Engineer: The target is a heavy-metal-associated domain-containing protein from Cyanobacteriota, with the sequence MPIQLYVPSIICKNCADKVAQAIVNTDPKAAVKIDLETKHVEAETQATELAVRTAIAAIGTQSTKKRLRK

The starting binder is a nanobody: QVQLVESGGGSVQAGGSLRLSCAASGQGFTLISAGWFRQAPGKEREGVAALNVVDGKTYYADSVKGRFTVSLDNAKNTVYLQMNSLKPEDTALYYCAALIRLDGGGGLLVYFIYWGQGTQVTVSA

In silico complex, binder last:
């Protein structure tokens, strides 16, 4: 089932790109749709909603290391 | 719509060098990030190196750090992996992967990961 989230920090394409990257880092098979007007994110993924929310929350605060896995 | 084509694989003696290329072709897409993965027989696929196109940051697996360099030629939409000081343990099928954004209109953005077919790298002792 797709995960649906409201992510109010998405204000531009660059913000959306970072969110999509975070989700794909968690699950490289994910497909992501982001609506810039509504700030809604839909992710078709095997990852849990908790894992996805955690990855989004970590944007820009933690690591200079990022890997594309599986 | 979008295709990734790897090239540059082959056989080399330990200590040698190879440069892999991954050309992204198609229309109507924006490249968000790209990376290189590898899979040796009987092992899980692992990430090797990645580049975030938006901020320019690069990432490397510890096993290749200092020996491999990932780079991008924006004009050609081509990602490179320069592999130096190759070891037999680097023998694997190497894949490129890219996170691509498609603009759907009306503020809708759609993101997919695309994968290449793979290019074989074999390092002899």
């Amino acid at each position: 089932m797709p995960i649906q989230l409201y992510v109010p920090s998405i204000i531009c394409k660059n913000c959306a790109d970072k969110v999509a990257q975070a989700i794909v880092n968690t699950d490289p098979k994910a497909a992501v749709k982001i609506d810039l007007e509504t700030k809604h994110v839909e992710a078709e993924t095997q990852a849990t909603e908790l894992a996805v929310r955690t990855a989004i929350a970590a944007i820009g605060t933690q690591s200079t290391k990022k890997r594309l896995r599986k | 719509q979008v295709q990734l084509v790897e090239s540059g694989g082959g056989s080399v003696q330990a200590g040698g060098s190879l440069r892999l290329s991954c050309a992204a072709s198609g229309q109507g897409f924006t490249l968000i990030s790209a990376g290189w993965f590898r899979q040796a027989p009987g092992k899980e696929r692992e990430g090797v190196a990645a580049l975030n196109v938006v901020d320019g940051k690069t990432y490397y697996a510890d096993s290749v750090k200092g020996r491999f360099t990932v780079s991008l030629d924006n004009a050609k939409n081509t990602v490179y992996l320069q592999m130096n000081s190759l070891k037999p343990e680097d023998t694997a099928l190497y894949y490129c992967a890219a996170l691509i954004r498609l603009d759907g209109g009306g503020g809708l953005l759609v993101y997919f990961i695309y994968w290449g077919q793979g290019t074989q790298v074999t390092v002899s002792a």

Numbering runs sequentially along each chain, with no antibody scheme. How does the binder sit?

Analyst: All structures and all judgments of binding here are computed, not measured. CDR3 makes most of the contacts. Its Gly107, Leu109 and Tyr111 form backbone hydrogen bonds with the target's Leu36, Ile34 and Val32, along a strand and the adjoining loop. Its Arg101 and Asp103 form salt bridges with the target's helical Asp17 and Lys13, while Leu99 and Ile113 rest on Gln21 and Val24 further along that helix. CDR1, CDR2 and framework Phe37 add a few contacts.

Engineer: The first round is S33A+L108F+L109D. Ser33 in CDR1 hydrogen-bonds to target Gln21. In CDR3, Leu108 grazes the target's strand and Leu109 lies against its Lys13 and Leu36. Does this cost us any binding?

Analyst: Yes, binding is predicted to fall. Phe108 meets target Lys33 and Asp35, and Asp109 pairs with Lys13, but the binder loses Ser33's hydrogen bond, Asp103's salt bridge and Gly107's backbone bond. Asp109 may displace Asp103 while giving up nonpolar packing, though no substitution is isolated.

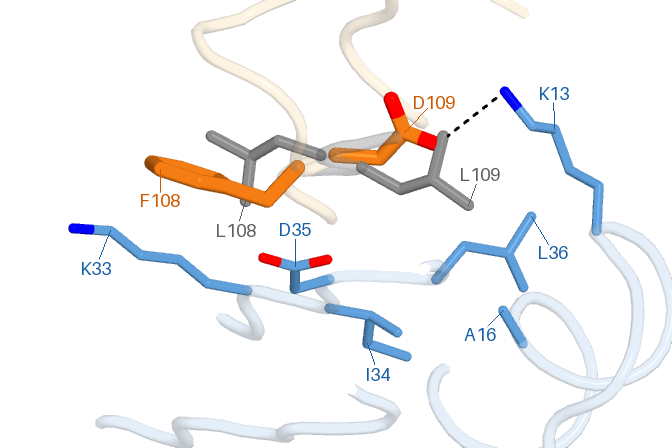
L109D and L108F near target Lys13, Lys33, Asp35 and Leu36, with old side chains gray, new ones orange and target residues blue. In every panel, a dashed line is a polar contact in that particular model; only those that persist from model to model count as bonds in the text.

Engineer: In CDR3, Gly104 has no steady contact and Val110 leans on target Lys33. Would G104L+V110E compromise the hold?

Analyst: Unlikely; the predicted hold tightens, and this becomes the parent sequence. Glu110 keeps the packing and adds a salt bridge to Lys33, while binder Glu44 pairs with target Lys70. Leu104 finds no steady partner, so charge pairing is a plausible but unproven cause.

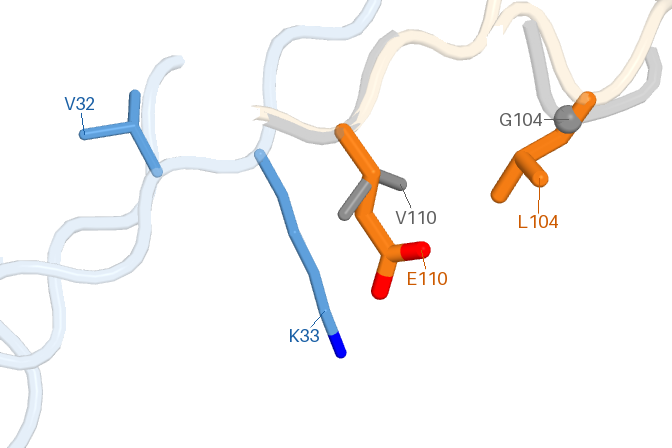
V110E and G104L, with target Val32 and Lys33.

Engineer: Val54 in CDR2 brushes target Asn14 and Asp17. Is V54I predicted to improve on the parent sequence?

Analyst: No, it is roughly equal and is not kept. Ile54 only skims Asp17, so the extra carbon apparently finds little to cover.

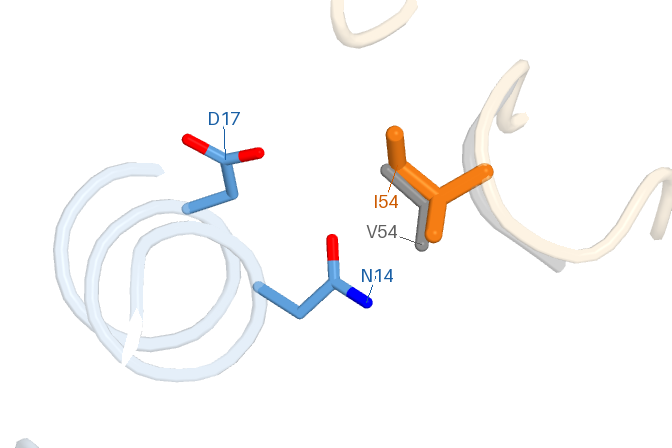
V54I beside target Asn14 and Asp17.

Engineer: Glu110 pairs with target Lys33, and Ile113 covers target Val24. Does the binder do better with E110D+I113T?

Analyst: No, predicted binding is about the same, so the parent stays. Asp110 retains the salt bridge without the packing, and Thr113 only grazes Val24 and Pro28. Both positions seem to tolerate less contact.

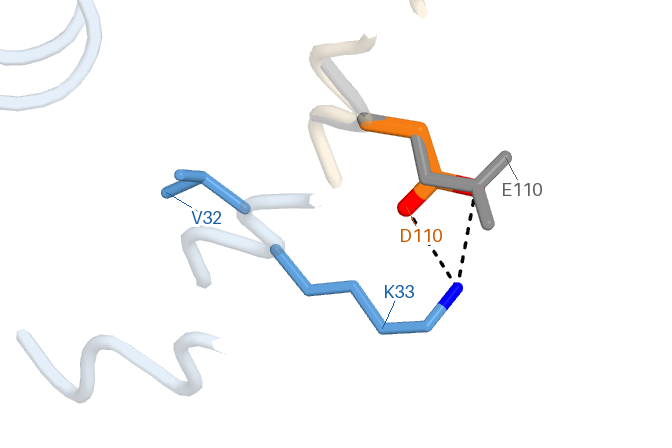
E110D beside target Val32 and Lys33.

Engineer: Ile32 in CDR1 rests on target Asp17, Leu99 on Gln21 and Val24, and Ile113 on Val24. Will the target be bound less tightly after I32K+L99T+I113Y?

Analyst: Yes, far less tightly in the prediction. Lys32 bridges to Asp17 and Tyr113 reaches Pro28, but Thr99 hardly meets the helix, and binder Arg101 and Tyr111 lose some packing. Thinner coverage of the helix may outweigh the new charge pair.

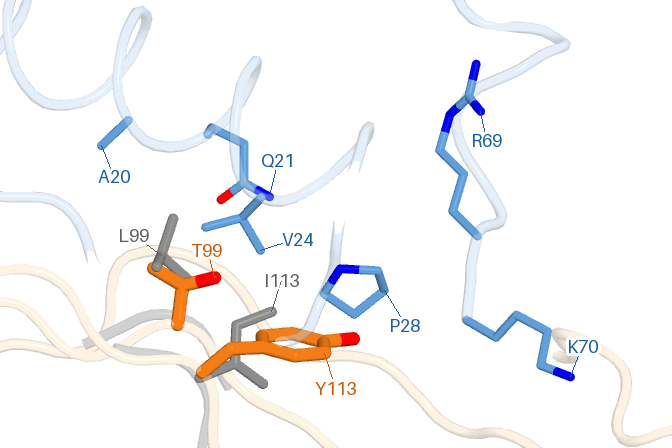
I113Y and L99T near target Gln21, Val24 and Pro28.

Engineer: Phe112 in CDR3 sits on target Ala31. Imagine a version differing from the parent only by F112K. How would its affinity compare?

Analyst: Predicted affinity is higher, making this the new parent sequence. Lys112 merely brushes target Ala30 and Ala31, and the salt bridge from binder Glu44 disappears. The contacts do not explain the gain.

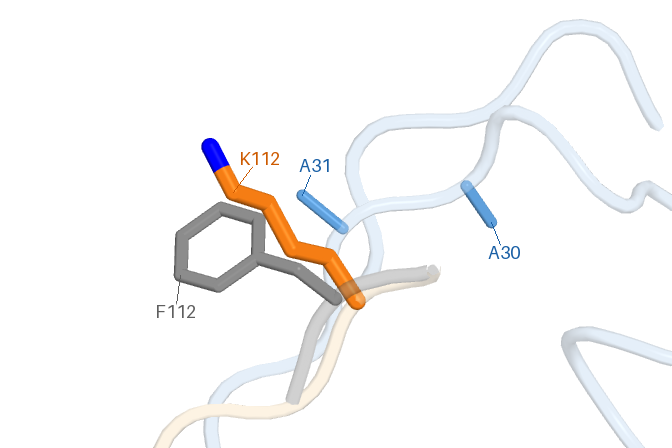
F112K beside target Ala30 and Ala31.

Engineer: Leu108 now lies against target Asp35. Does L108G cost us anything?

Analyst: No, modelled binding holds, and the parent is unchanged. Gly108 only grazes target Ile34, suggesting that the leucine side chain contributes little.

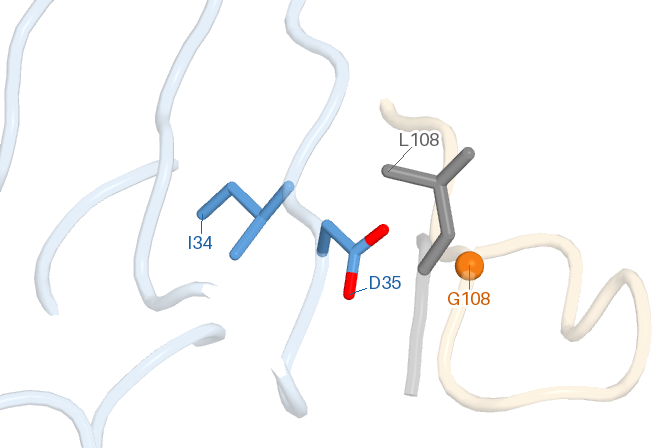
L108G beside target Ile34 and Asp35.

Engineer: In CDR2, Val53 and Lys57 lack steady contacts, and Val54 skims target Asp17. Would V53A+V54I+K57S weaken the hold?

Analyst: Unlikely; it is expected to stay the same, so we keep the parent. Ile54 settles against Asp17 and binder Phe37 against target Leu68, while Ala53 and Ser57 stay clear. The added packing appears too minor to register.

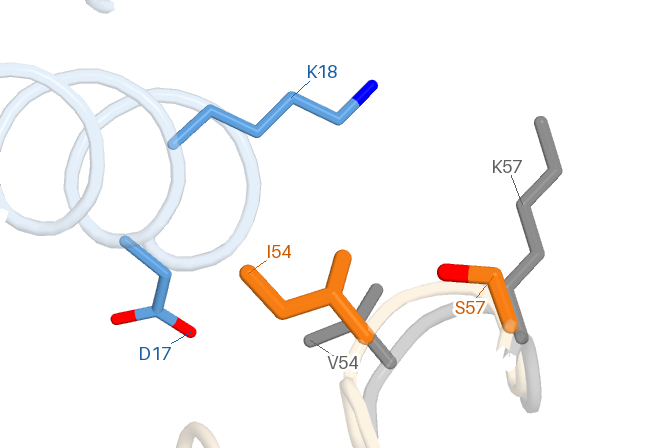
V54I and K57S with target Asp17 and Lys18, the old binder overlaid on the new pose.

Engineer: Arg101 forms a salt bridge with target Asp17 but also lies against the like-charged Lys13. Is R101Y predicted to be an improvement?

Analyst: No, a step backward. Tyr101 packs against Lys13 and hydrogen-bonds to it, but the Asp17 bridge goes, as does binder Asp103's bridge to Lys13. Those two charge pairs are probably worth more than relief from the repulsion.

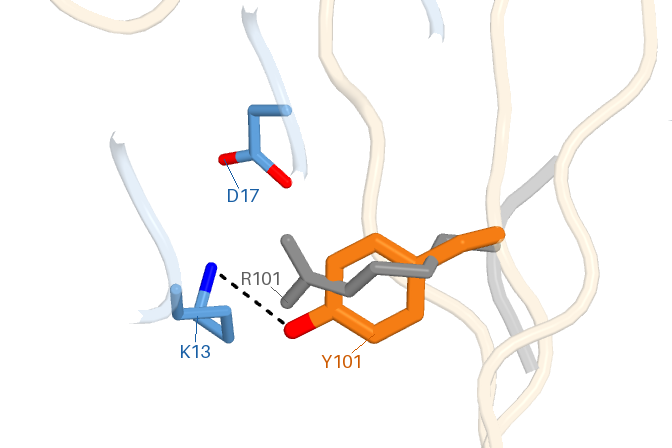
R101Y beside target Lys13 and Asp17.

Engineer: Leu99 covers target Gln21 and Val24, Leu109 covers Lys13 and Leu36, and Glu110 lies along Lys33. Does L99K+L109F+E110S bind better?

Analyst: No, it is predicted to be far worse. Lys99 and Phe109 keep the same partners, but Ser110 nearly loses touch with Lys33, and binder Asp103 loses its bridge. Adding a positive charge near nonpolar Val24 and removing an acid beside a lysine could both hurt.

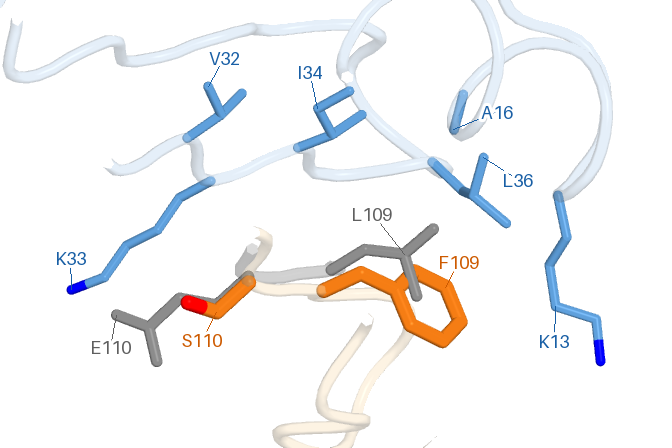
L109F and E110S near target Lys13, Lys33, Ile34 and Leu36.

Engineer: Arg101 and Asp103 pair with target Asp17 and Lys13. Tyr111 packs against the target's Ala16, Asp17, Ala20 and Ile34 and hydrogen-bonds to Asp17. Will binding be looser after R101Y+D103E+Y111V?

Analyst: Yes, much looser by prediction. No reliable placement of the binder emerges, so new contacts cannot be read. Removing both the arginine and that tyrosine plausibly undoes its grip around Asp17.

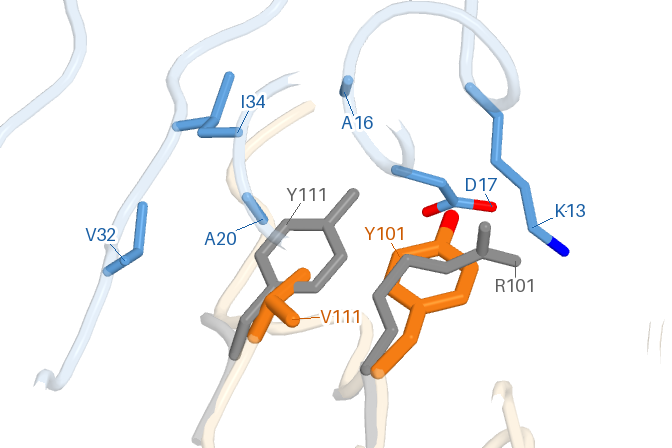
Y111V and R101Y, with target Lys13, Asp17, Ala20 and Ile34.

Engineer: Leu99, Arg101 and Tyr111 together cover the target helix from Lys13 to Val24. How would affinity compare with L99Q+R101S+Y111L?

Analyst: Predicted affinity is far lower, and again the binding position is uncertain. Serine cannot form arginine's salt bridge, and leucine lacks tyrosine's hydroxyl, but the blame cannot be divided among the three substitutions.

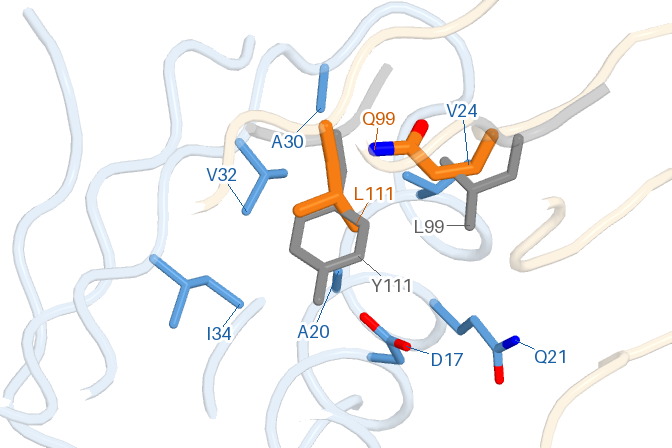
Y111L and L99Q, with target Asp17, Ala20, Gln21 and Val24.

Engineer: Gly28 in CDR1 has no steady contact, Lys112 brushes target Ala30 and Ala31, and Ile113 covers Val24 and Pro28. Does G28S+K112F+I113L cost any binding?

Analyst: No, computed binding holds, and the parent stays. Ser28 remains clear, Phe112 rests on both alanines, and Leu113 keeps isoleucine's partners. Restoring phenylalanine brings no evident penalty here, so lysine's advantage may depend on its surroundings.

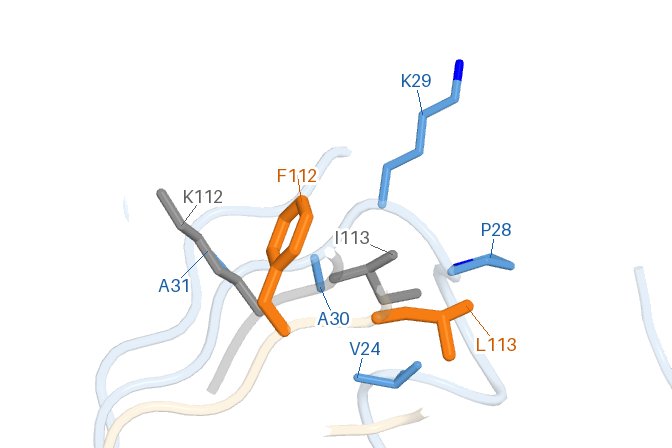
I113L and K112F near target Val24, Pro28, Ala30 and Ala31.

Engineer: Phe29 and Leu31 in CDR1 have no steady contacts, and Val54 grazes target Asp17. Would F29L+L31I+V54I compromise the hold?

Analyst: Unlikely; it is predicted to tighten, and this becomes the parent sequence. Ile54 now lies against target Asp17, Lys18 and Gln21, while Leu29 and Ile31 make no lasting contact. Since V54I alone was neutral, the CDR1 substitutions may help indirectly, perhaps by changing how the loops sit.

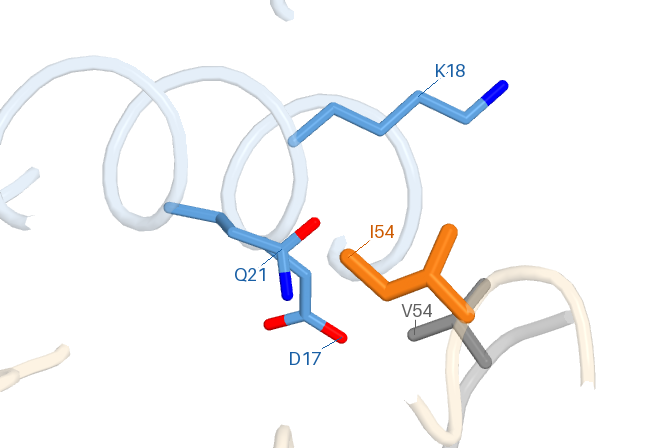
V54I with target Asp17, Lys18 and Gln21, the old binder overlaid on the new pose.

Engineer: Lys57 skims target Thr64, Lys112 skims Ala30, and Ile113 covers Val24 and Pro28. Is K57Q+K112I+I113W a predicted improvement?

Analyst: No, a step backward. Gln57 hydrogen-bonds to Thr64, Ile112 rests on target Ala31, and Trp113 keeps the same partners. Tryptophan may be too bulky, but these contacts offer no clear explanation.

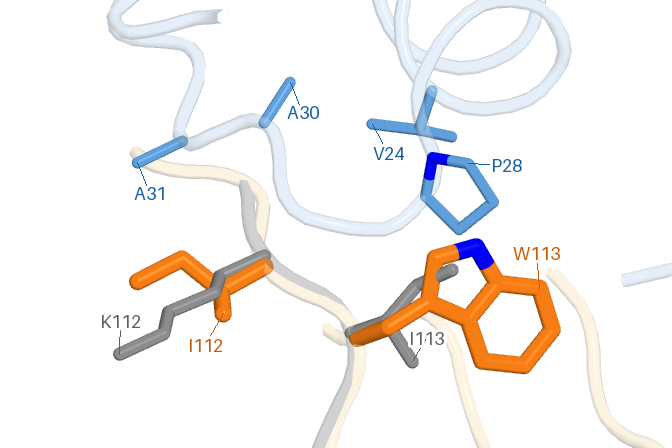
I113W and K112I near target Val24, Pro28, Ala30 and Ala31.

Engineer: Ile32 touches target Asp17, Tyr111 spans the target's helix and strand, and Ile113 covers its Val24 and Pro28. Does I32R+Y111A+I113V bind better?

Analyst: No, the prediction is worse. Arg32 gains a bridge to Asp17 and Val113 keeps Val24, but Ala111 retains only the backbone bond to target Val32. Losing the ring's packing and the hydrogen bonds to Asp17 is the likeliest cause.

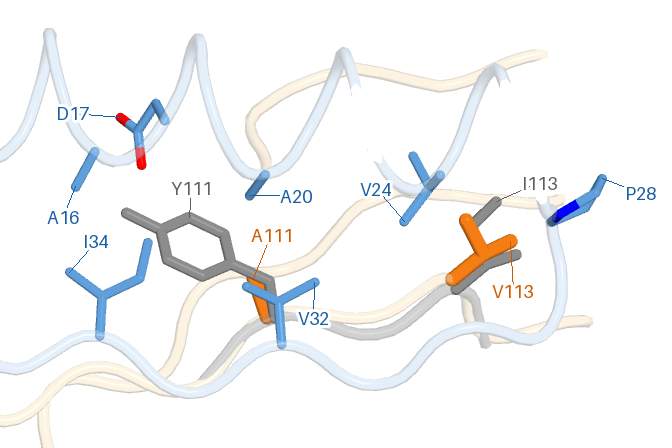
Y111A and I113V near target Asp17, Ala20, Val24 and Ile34.

Engineer: Tyr59 in CDR2 lies on target Thr64 and Leu68, and Leu99 on Gln21 and Val24. Will the target be held less tightly after Y59R+L99F?

Analyst: No, equally tightly in the model, so the parent stands. Arg59 keeps only Leu68, while Phe99 extends to target Ala20. A larger nonpolar side chain seems acceptable at 99, although the two effects could cancel.

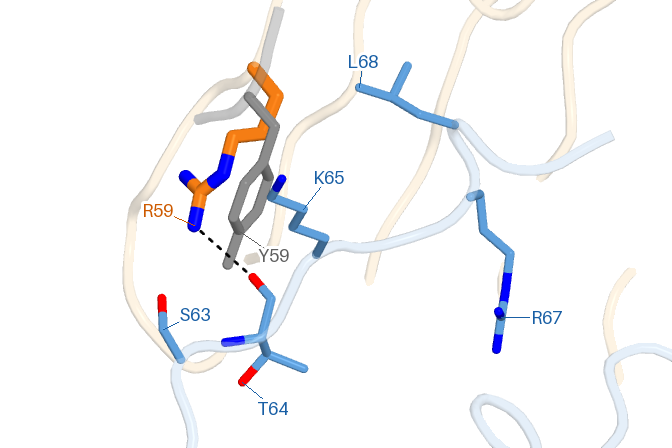
Y59R near target Thr64, Arg67 and Leu68.

Engineer: In CDR3, Leu102 has no steady partner and Leu108 touches target Asp35. How would a version with L102I+L108R compare?

Analyst: Its predicted affinity is comparable, and it is not kept. Ile102 stays clear, and Arg108 only brushes target Ile34 and Asp35, forming no salt bridge. As with glycine, the side chain at 108 appears to matter little.

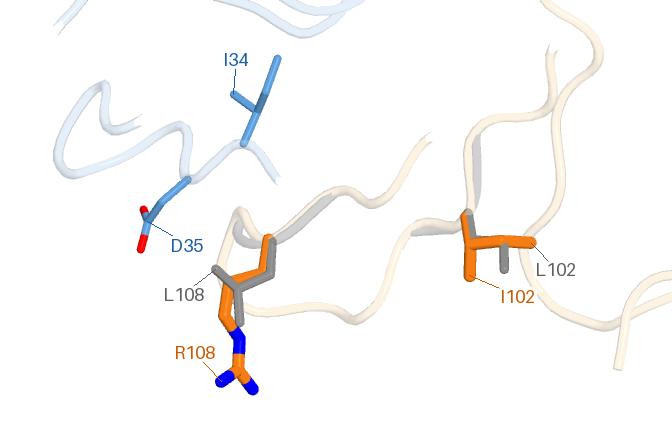
L108R and L102I, with target Ile34 and Asp35.

Engineer: Arg101 and Tyr111 both engage target Asp17, and Leu109 covers Lys13 and Leu36. Does R101L+L109S+Y111R cost us binding?

Analyst: Yes, the predicted loss is large. Arg111 bridges to Asp17 but misses target Ile34, Ser109 keeps only its backbone bond, and Leu101 touches only Lys13. Binder Asp103 loses its bridge too. One relocated charge pair apparently cannot replace all that.

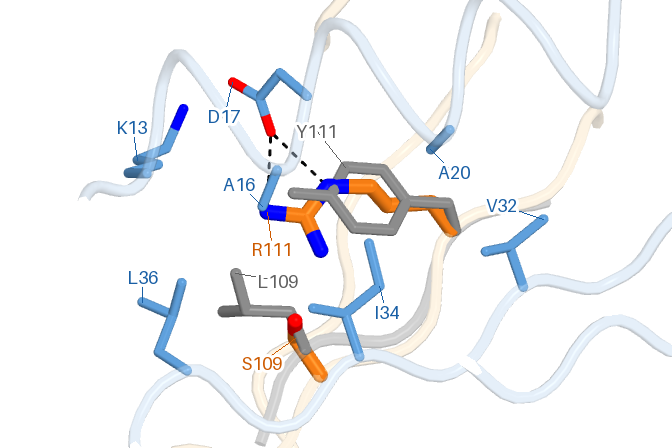
Y111R and L109S near target Lys13, Asp17, Ile34 and Leu36.

Engineer: Which design comes out best overall?

Analyst: The one carrying F29L+L31I+V54I+G104L+V110E+F112K, predicted to bind far better than the start, with a confidently modelled interface. Its sequence is QVQLVESGGGSVQAGGSLRLSCAASGQGLTIISAGWFRQAPGKEREGVAALNVIDGKTYYADSVKGRFTVSLDNAKNTVYLQMNSLKPEDTALYYCAALIRLDLGGGLLEYKIYWGQGTQVTVSA

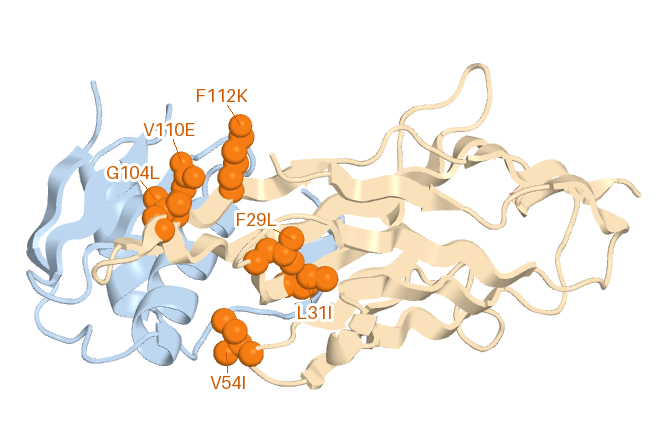
The final complex, with the target pale blue, the binder pale orange and side chains differing from the start as orange spheres.

Engineer: What does this target want from a binder?

Analyst: The predictions favor a CDR3 that pairs its backbone with the target's Val32, Ile34 and Leu36 while covering the neighboring helix. On the binder, they favor arginine at 101 for target Asp17, aspartate at 103 for Lys13, and tyrosine at 111 to span helix and strand. They also favor leucine at 109, leucine or phenylalanine at 99, and an acid at 110 beside target Lys33, although that salt bridge is absent from the final model.

Around this core, Ile54 helps only in company with Leu29 and Ile31, and Lys112 helps for reasons the contacts leave unclear. Position 108 is permissive, and 113 accepts medium-sized side chains.

The predictions argue against replacing Arg101 or Tyr111, putting polar residues at 99 or 109, or disturbing Asp103's salt bridge. Apart from Arg101, that evidence comes from combined substitutions. New salt bridges from binder positions 32, 109 or 111 do not rescue designs that give up the core packing.